# Fitting an antibody to a DUF2642 domain

How do you grip a surface where greasy side chains sit right beside charged ones? A binder has to cover the first kind without leaving the second buried and unpaired. That is the problem posed by our target, a DUF2642 domain-containing protein from Bacillaceae.

Here is the target: MNVKDFRRAAKRLLERQVVVDTTNQTYEGRLRAVEKDYITLCVMSCDHKYNEQIIIRIAEIVALSTL

And here is our starting antibody Fv: VH: EVQLVQSGAEVKKPGASVKVSCKASGYTFTIHRIHWVRQAPGQGLEWIGGIAALFDYAKYRRKFQGRVTMTADTSTSTVYMELSSLRSEDTAVYYCTRSDNNKPGSGLKYWGQGTLVTVSS VL: DVQVTQSPSSLSASVGDRVTITCRSSQSLDSGYGLNVLSWYLHKPGKAPQLLIYGISNRASGVPDRFSGSGSGTDFTLTISSLQPEDFATYYCLQNHGGLYTFGQGTKVEIK

Structure prediction before any mutation:
């Protein structure tokens, strides 16, 4: 899947709990942003005070879905 | 309402393959992951694998790697699980299942009716 | 390679008893990115499994409040505060670790 088609599909999942499979490992969290070449995922508490987000490069993503 | 409807019972000989279907309705098929779970007679539940339909990406339990293939057909909202090189211990009821997905750590809430696969000489 | 072990494998109990089932995993569910969760299921012969508890401690919709879940790290517990006739069944925990799912071997709850 090319990056444009990936970004379109991923945007349908914004703010949902997702599973992200990468070449290295699998993540679960809330999808916070879909950027040009990366996504951001909240993997723990995501309030404005204590925010734990990770950045995952789109090039490393092999699959994205709800759980 | 979410529904998962599976294909009917199968009787197979050792060494053959079986392909079980699971037709989904009541939700947006492409954004969800479908899992397959089986139970052999007198045994516990066993997770086989799961498929992210949009990406045609499947992940399998190691013991099934090389014998199982999961595929999806988005035009019919159907997933398939094919198990090859069947043995008598593969006799089981096979379920497709999907999570609720509304909360962190959602469990497998929606289940197909099950498909009995019997492997006998 | 996660191993999930339930205890006990079976138990006999009477209606009204408090029942406790434990589930232990070989790896912590609290560690790292790609956090994992544990869920509990009730299973009766001839029926599909029924989700009882998700996310360690949350009751699924329609599940009576006599069912509760707790735990952290490697040790998790399902408690039935007052066993009812419909609760005689086999119970399974399910761990999701890194997108790979592992059931415990099951706990059969039988009438005494």
């Amino acid at each position: 899947m090319n990056v444009k088609d990936f970004r379109r599909a991923a945007k349908r999942l914004l703010e949902r709990q997702v599973v992200v499979d990468t070449t290295n490992q699998t993540y679960e969290g809330r999808l916070r942003a879909v950027e040009k070449d990366y996504i951001t995922l909240c993997v723990m508490s995501c309030d404005h005070k204590y925010n734990e987000q990770i950045i995952i490069r789109i090039a490393e993503i092999v699959a994205l879905s709800t759980l | 309402e979410v529904q998962l409807v599976q294909s009917g019972a199968e009787v197979k000989k050792p060494g053959a393959s079986v392909k079980v279907s699971c037709k989904a309705s009541g939700y947006t098929f492409t954004i969800h992951r479908i899992h397959w779970v089986r139970q052999a007679p007198g045994q516990g539940l066993e997770w086989i694998g799961g498929i992210a339909a949009l990406f045609d990406y499947a992940k399998y339990r190691r013991k099934f790697q090389g014998r199982v293939t999961m595929t999806a057909d988005t035009s019919t909202s159907t997933v398939y699980m094919e198990l090859s090189s069947l043995r008598s211990e593969d006799t089981a009821v096979y379920y497709c299942t999907r999570s609720d997905n509304n909360k962190p750590g959602s469990g497998l809430k929606y289940w197909g009716q099950g498909t009995l696969v019997t492997v006998s000489s | 390679d996660v191993q999930v072990t339930q205890s006990p494998s079976s138990l006999s109990a009477s209606v009204g008893d408090r029942v406790t089932i434990t589930c232990r995993s070989s790896q912590s569910l609290d560690s790292g990115y790609g956090l994992n969760v544990l869920s509990w299921y009730l299973h009766k012969p001839g029926k599909a499994p029924q989700l009882l508890i998700y996310g360690i401690s949350n009751r699924a919709s329609g599940v009576p409040d006599r069912f509760s879940g707790s735990g952290s790290g490697t040790d998790f517990t399902l408690t039935i505060s007052s066993l009812q006739p419909e609760d005689f069944a086999t119970y399974y925990c399910l761990q999701n670790h890194g997108g790979l799912y592992t059931f415990g071997q099951g706990t059969k709850v039988e009438i005494k």

Residues are numbered sequentially along each chain, not by an antibody convention. Every structure and outcome here is computed, with nothing measured in a lab.

## 1. Heavy F55P

We begin in CDR-H2, where heavy Phe55 nestles against target Met1, Phe6, Ala63 and Leu64. F55P is predicted to weaken binding greatly. No reliable pose emerges; proline probably cannot fill this hydrophobic patch and may distort the loop.

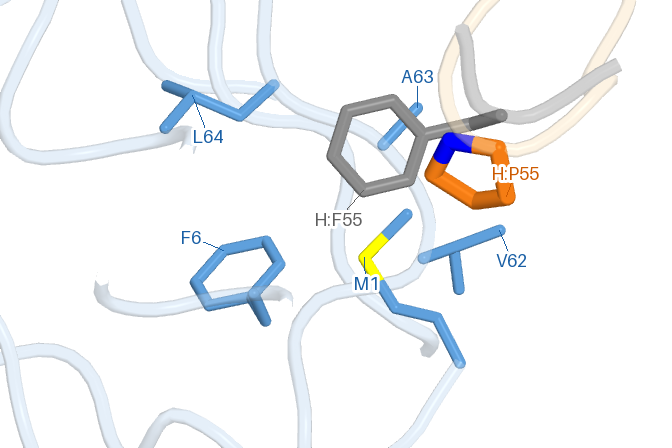
Heavy F55P, with the old side chain gray, the new one orange, and target Met1, Phe6, Val62, Ala63 and Leu64 blue. Only one of the repeated predictions is pictured each time, with dashes for its possible hydrogen bonds; only those that persist from model to model count as bonds in the text.

## 2. Heavy R33V

In CDR-H1, heavy Arg33 forms a salt bridge with target Asp21, hydrogen-bonds to Ser65 and rests on Val19. The valine mutant underperforms badly in silico. Its placement is uncertain, but valine could supply neither polar interaction.

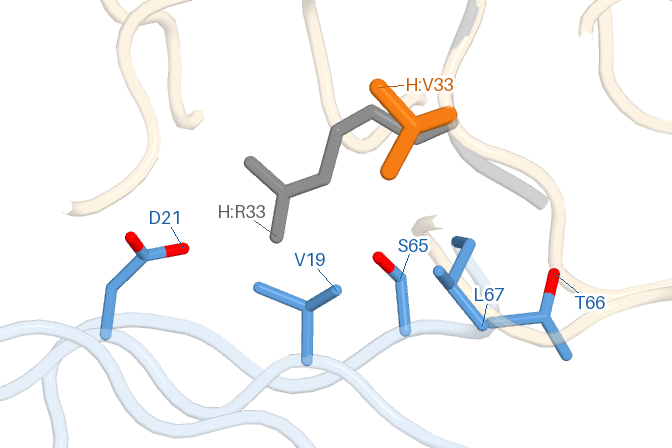
Heavy R33V, overlaid on the earlier pose, near target Val19, Asp21 and Ser65.

## 3. Heavy R33Y and P104V

Now that arginine becomes tyrosine, while heavy Pro104, touching target Gln17 from CDR-H3, becomes valine. Predicted binding weakens sharply, with no dependable pose. Losing the salt bridge is a plausible cause, though either mutation could contribute.

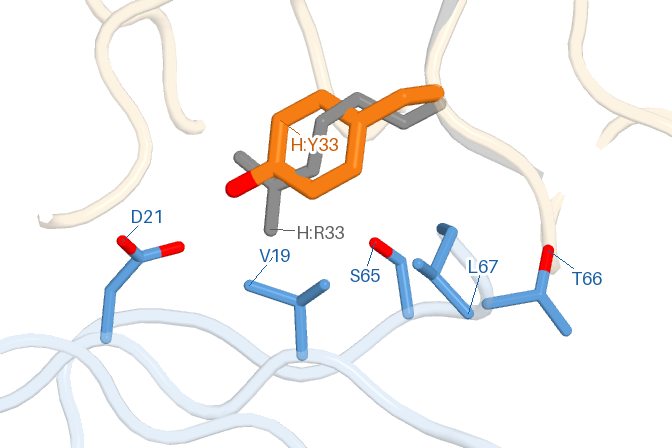
Heavy R33Y, overlaid on the earlier pose, near target Val19, Asp21 and Ser65.

## 4. Heavy Y57F

Heavy Tyr57 in CDR-H2 lies against target Asp21, Val62 and Ala63. Removing its hydroxyl leaves predicted binding about level. Phenylalanine keeps the same contacts, suggesting that the ring does the work. The starting design remains the current lead.

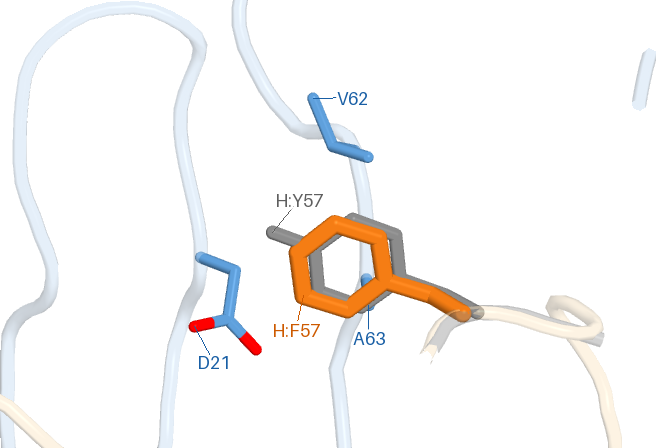
Heavy Y57F beside target Asp21, Val62 and Ala63.

## 5. Heavy H32Q and A52N

Heavy His32 touches and hydrogen-bonds to target Thr66, while heavy Ala52 grazes Ala63 and Ser65. This mutant underperforms severely in silico and cannot be placed reliably. A lost histidine contact or crowding by asparagine could be responsible.

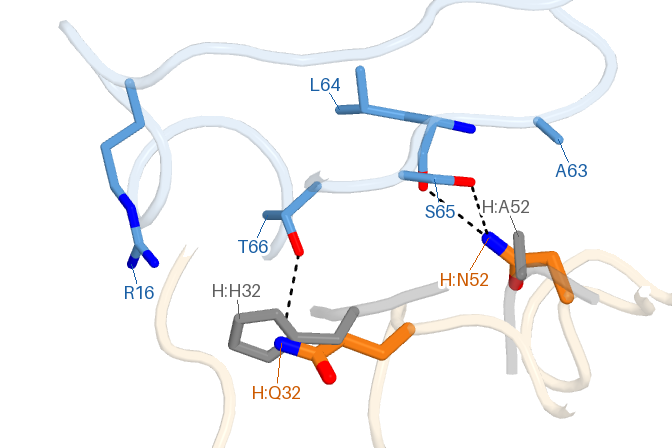
Heavy H32Q and A52N near target Ala63, Ser65 and Thr66.

## 6. Heavy F55E

What about a charge where heavy Phe55 meets the hydrophobic patch? Glutamate is predicted to weaken binding drastically. The pose shifts: Glu55 touches target Ala63 and hydrogen-bonds to the Leu64 backbone, but abandons Met1 and Phe6. That bond apparently cannot repay the lost packing.

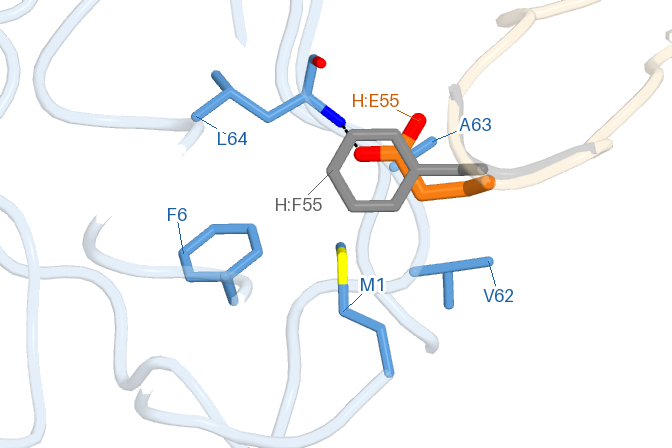
Heavy F55E among target Met1, Phe6, Ala63 and Leu64.

## 7. Heavy I31N, S99I and N101L

Heavy Ile31 touches target Leu13 and bonds through its backbone to Thr66; heavy Ser99 touches Leu67; heavy Asn101 has no steady partner. The combination underperforms in silico. Those contacts survive, but heavy Gly105 loses its hydrogen bond to target Glu28, and light Tyr33 moves from target Val43 to Gln25. The cost may therefore be indirect.

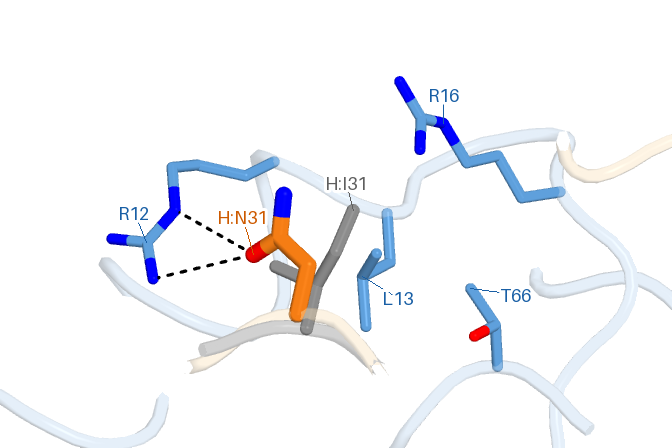
Heavy I31N near target Arg12, Leu13, Arg16 and Thr66.

## 8. Light S31A

Light Ser31 in CDR-L1 makes no lasting contact with the target. With alanine, predicted binding is essentially unchanged. The new residue finds no partner either, and we keep serine.

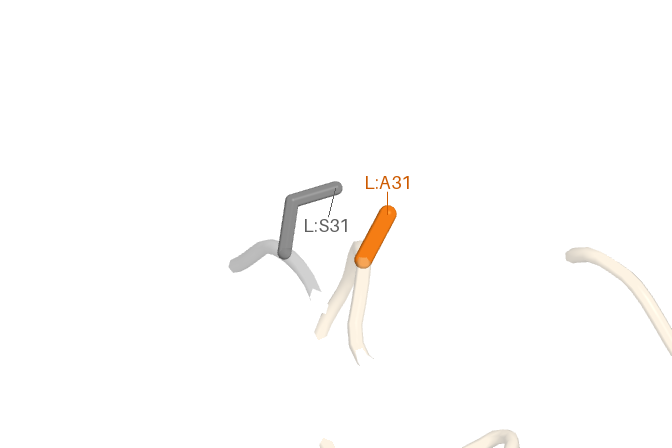
Light S31A, with no target residue close enough to draw.

## 9. Heavy N102S and light N96R

Heavy Asn102 has no stable target contact, and light Asn96 in CDR-L3 just brushes target Glu28. The pair is predicted to strengthen binding and becomes the current lead. Light Arg96 forms a salt bridge with Glu28 and reaches Leu67, although heavy Gly105 loses its bond to Glu28. Heavy Ser102 stays unengaged, so arginine is the likelier contributor, but this mutant does not isolate it.

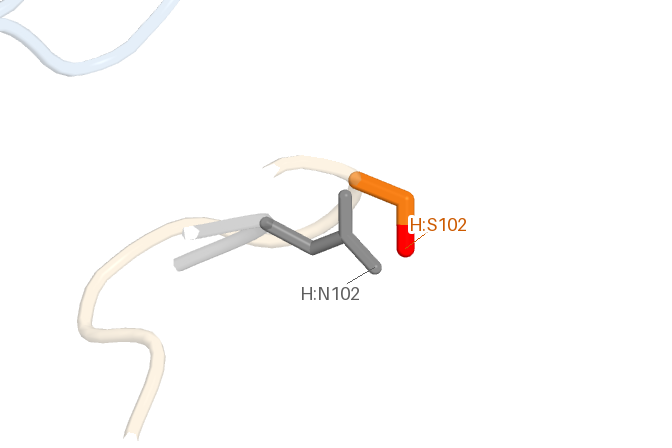
Heavy N102S, with no target residue close enough to draw.

## 10. Heavy F55M, light R96G and light Y101H

Here we replace heavy Phe55 on the hydrophobic patch, light Arg96 at target Glu28, and light Tyr101, which skims target Leu67. In silico, the mutant greatly underperforms the current lead. Methionine keeps target Phe6, Val62 and Ala63 but loses Met1 and Leu64, and neither light position holds a contact. These losses probably add up.

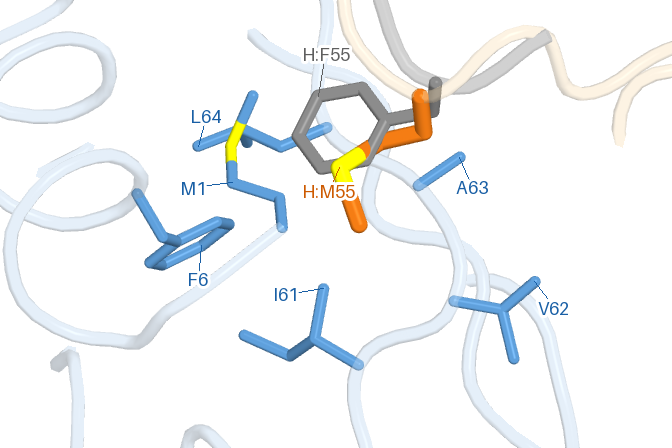
Heavy F55M among target Met1, Phe6, Val62, Ala63 and Leu64.

## 11. Heavy H35N

In the current lead, heavy His35 only grazes target Leu67. Asparagine performs comparably in silico and is not kept. It has no steady partner; elsewhere, a new hydrogen bond from heavy Asn101 to target Thr66 may offset lost packing on Thr66, Val43 and Leu67.

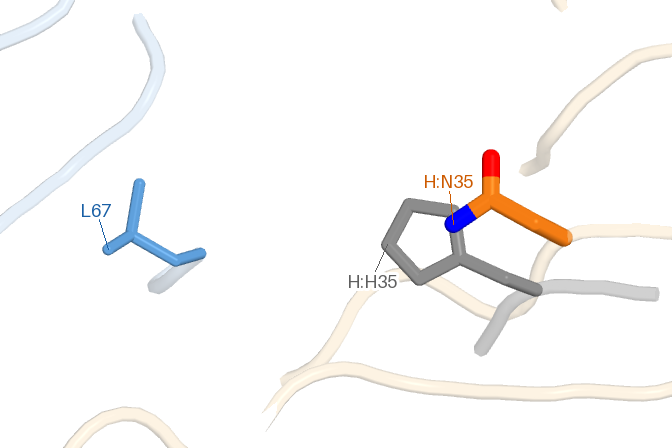
Heavy H35N beside target Leu67.

## 12. Heavy I31Y and A52W

Aromatic rings replace heavy Ile31, on target Leu13, and heavy Ala52, close to Ala63 and Ser65. The prediction is much weaker binding, without a trustworthy pose. Both mutants that enlarge Ala52 fare poorly, hinting at tight space, though each carries another mutation.

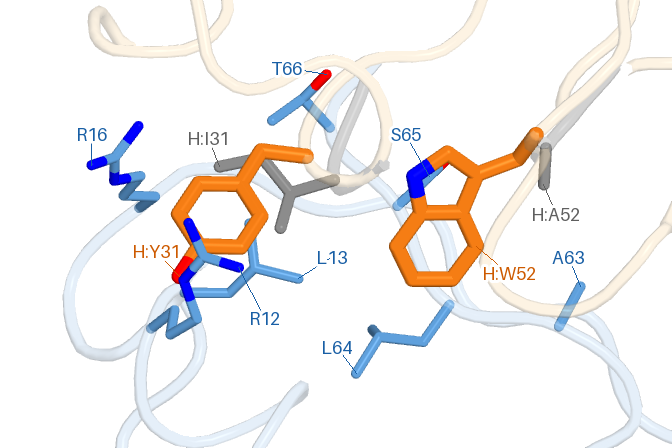
Heavy I31Y and A52W, overlaid on the earlier pose, near target Leu13, Ala63 and Ser65.

## 13. Light R96D

Next we reverse the charge of light Arg96, which pairs with target Glu28 and touches Leu67. This is predicted to weaken binding. Aspartate puts negative charge beside Glu28, and a new backbone hydrogen bond from light Gly99 to that glutamate apparently cannot compensate.

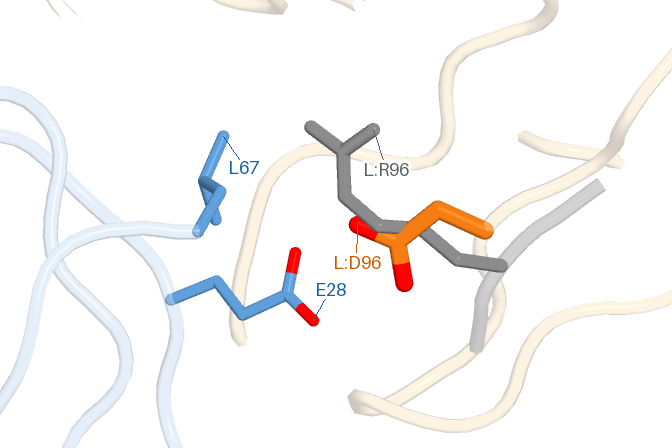
Light R96D near target Glu28 and Leu67.

## 14. Heavy R33Y, F55I and Y57W

This mutant changes heavy Arg33, the partner of target Asp21, along with heavy Phe55 and Tyr57, the rings over Val62 and Ala63. It underperforms by a wide margin in silico. With no credible pose, we can only suspect that charge pairing and hydrophobic fit both suffer.

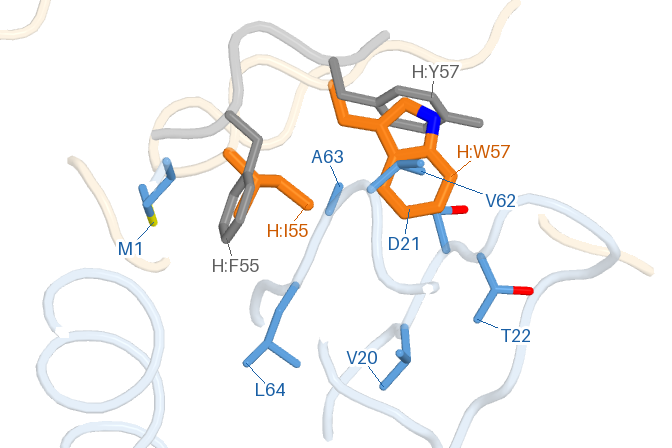
Heavy F55I and Y57W, overlaid on the earlier pose, near target Met1, Asp21, Val62 and Ala63.

## 15. Heavy I31E

Back in CDR-H1, heavy Ile31 leans on Leu13 in a target helix and shares a backbone hydrogen bond with Thr66. Glutamate outperforms it in silico and joins the current lead. It keeps both contacts and adds salt bridges to target Arg12 and Arg16, plus further hydrogen bonding to Thr66. Charge pairing likely explains the gain, even as light Tyr33 leaves target Val43.

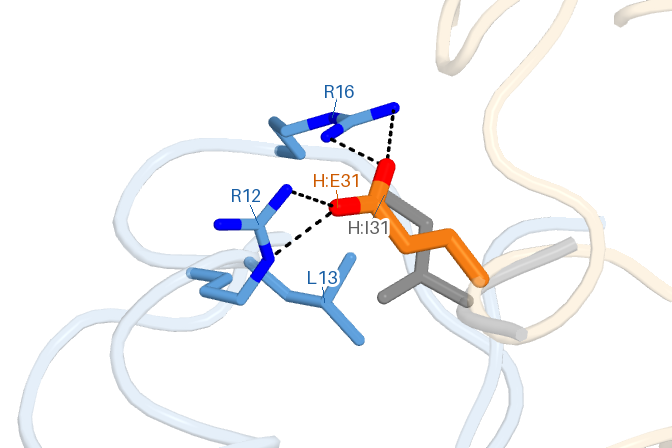
Heavy I31E beside target Arg12, Leu13 and Arg16.

## 16. Heavy S102E and light L35Y

Heavy Ser102 lacks a steady partner, while light Leu35 skims target Gln17, Glu28 and Val43. Predicted binding hardly moves, so neither mutation is kept. The tyrosine settles on target Gly29, apparently to little benefit, and the glutamate remains unengaged.

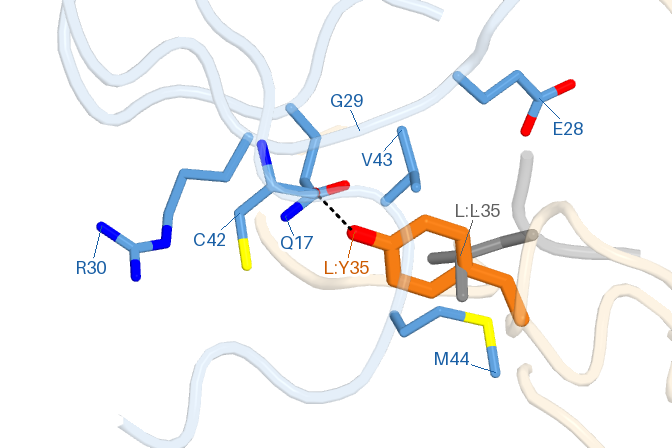
Light L35Y near target Gln17, Glu28, Gly29 and Val43.

## 17. Heavy R33L

Can leucine stand in for heavy Arg33 against target Val19, Asp21 and Ser65? The mutation is predicted to weaken binding severely, and no convincing pose appears. Like valine and tyrosine, leucine lacks the positive charge that Asp21 seems to require.

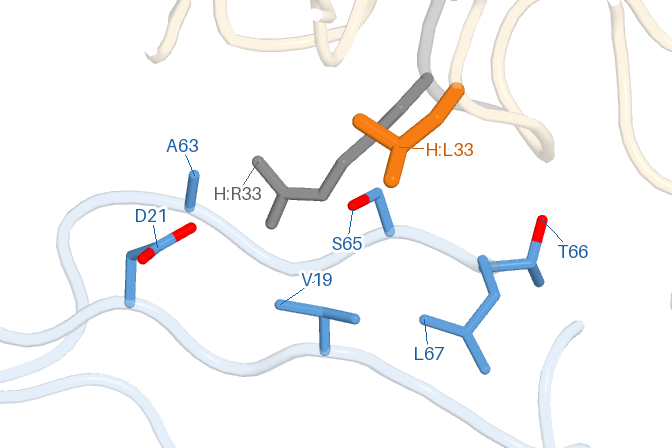
Heavy R33L, overlaid on the earlier pose, near target Val19, Asp21 and Ser65.

## 18. Heavy S99Y, heavy G107S and light R96Y

Heavy Ser99 touches target Leu67 and hydrogen-bonds to its backbone, heavy Gly107 has no regular contact, and light Arg96 engages Glu28 and Leu67. This mutant outperforms the current lead in silico and replaces it.

Both tyrosines press against Leu67, and light Tyr96 also touches and hydrogen-bonds to Glu28; heavy Ser107 finds no partner. Heavy Arg33 and His35 gain contacts with Leu67, and heavy Thr28 bonds to target Arg12, while some contacts lapse, including heavy Pro104 on target Gln17. Enclosing Leu67 may explain the gain, but no single mutation can take the credit.

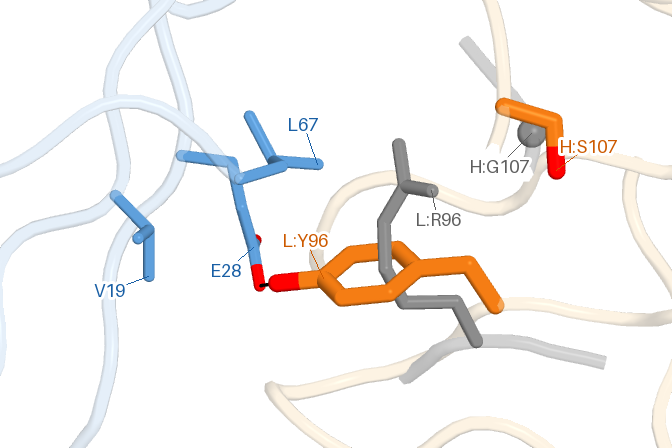
Light R96Y and heavy G107S with target Val19, Glu28 and Leu67.

## What this target wants

That mutant is our best design, and it far outperforms the start in silico. It carries heavy I31E, S99Y, N102S and G107S, with light N96Y.

Its sequence is: VH: EVQLVQSGAEVKKPGASVKVSCKASGYTFTEHRIHWVRQAPGQGLEWIGGIAALFDYAKYRRKFQGRVTMTADTSTSTVYMELSSLRSEDTAVYYCTRYDNSKPGSSLKYWGQGTLVTVSS VL: DVQVTQSPSSLSASVGDRVTITCRSSQSLDSGYGLNVLSWYLHKPGKAPQLLIYGISNRASGVPDRFSGSGSGTDFTLTISSLQPEDFATYYCLQYHGGLYTFGQGTKVEIK

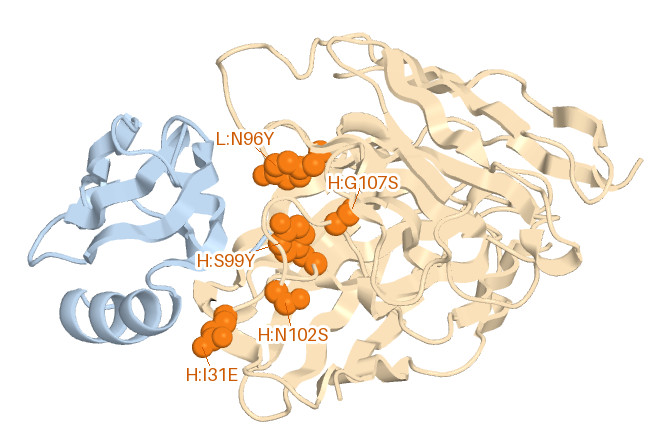
The final complex, with the target pale blue, the binder pale orange, and side chains that differ from the start as orange spheres.

The predictions favor an interface anchored by heavy Arg33, paired with target Asp21, and heavy Phe55, covering the patch from Met1 and Phe6 to Leu64. At heavy position 57, tyrosine and phenylalanine serve about equally.

Around that core, they favor glutamate at heavy position 31, facing target Arg12 and Arg16. Light position 96 appears to suit a long hydrogen-bond donor, arginine or tyrosine, that reaches both target Glu28 and Leu67. Tyrosine at heavy position 99 may help cover Leu67, though it is only tested in combination.

They argue against uncharged replacements for heavy Arg33, proline or glutamate in place of heavy Phe55, an acid at light position 96 and, less certainly, extra bulk at heavy Ala52.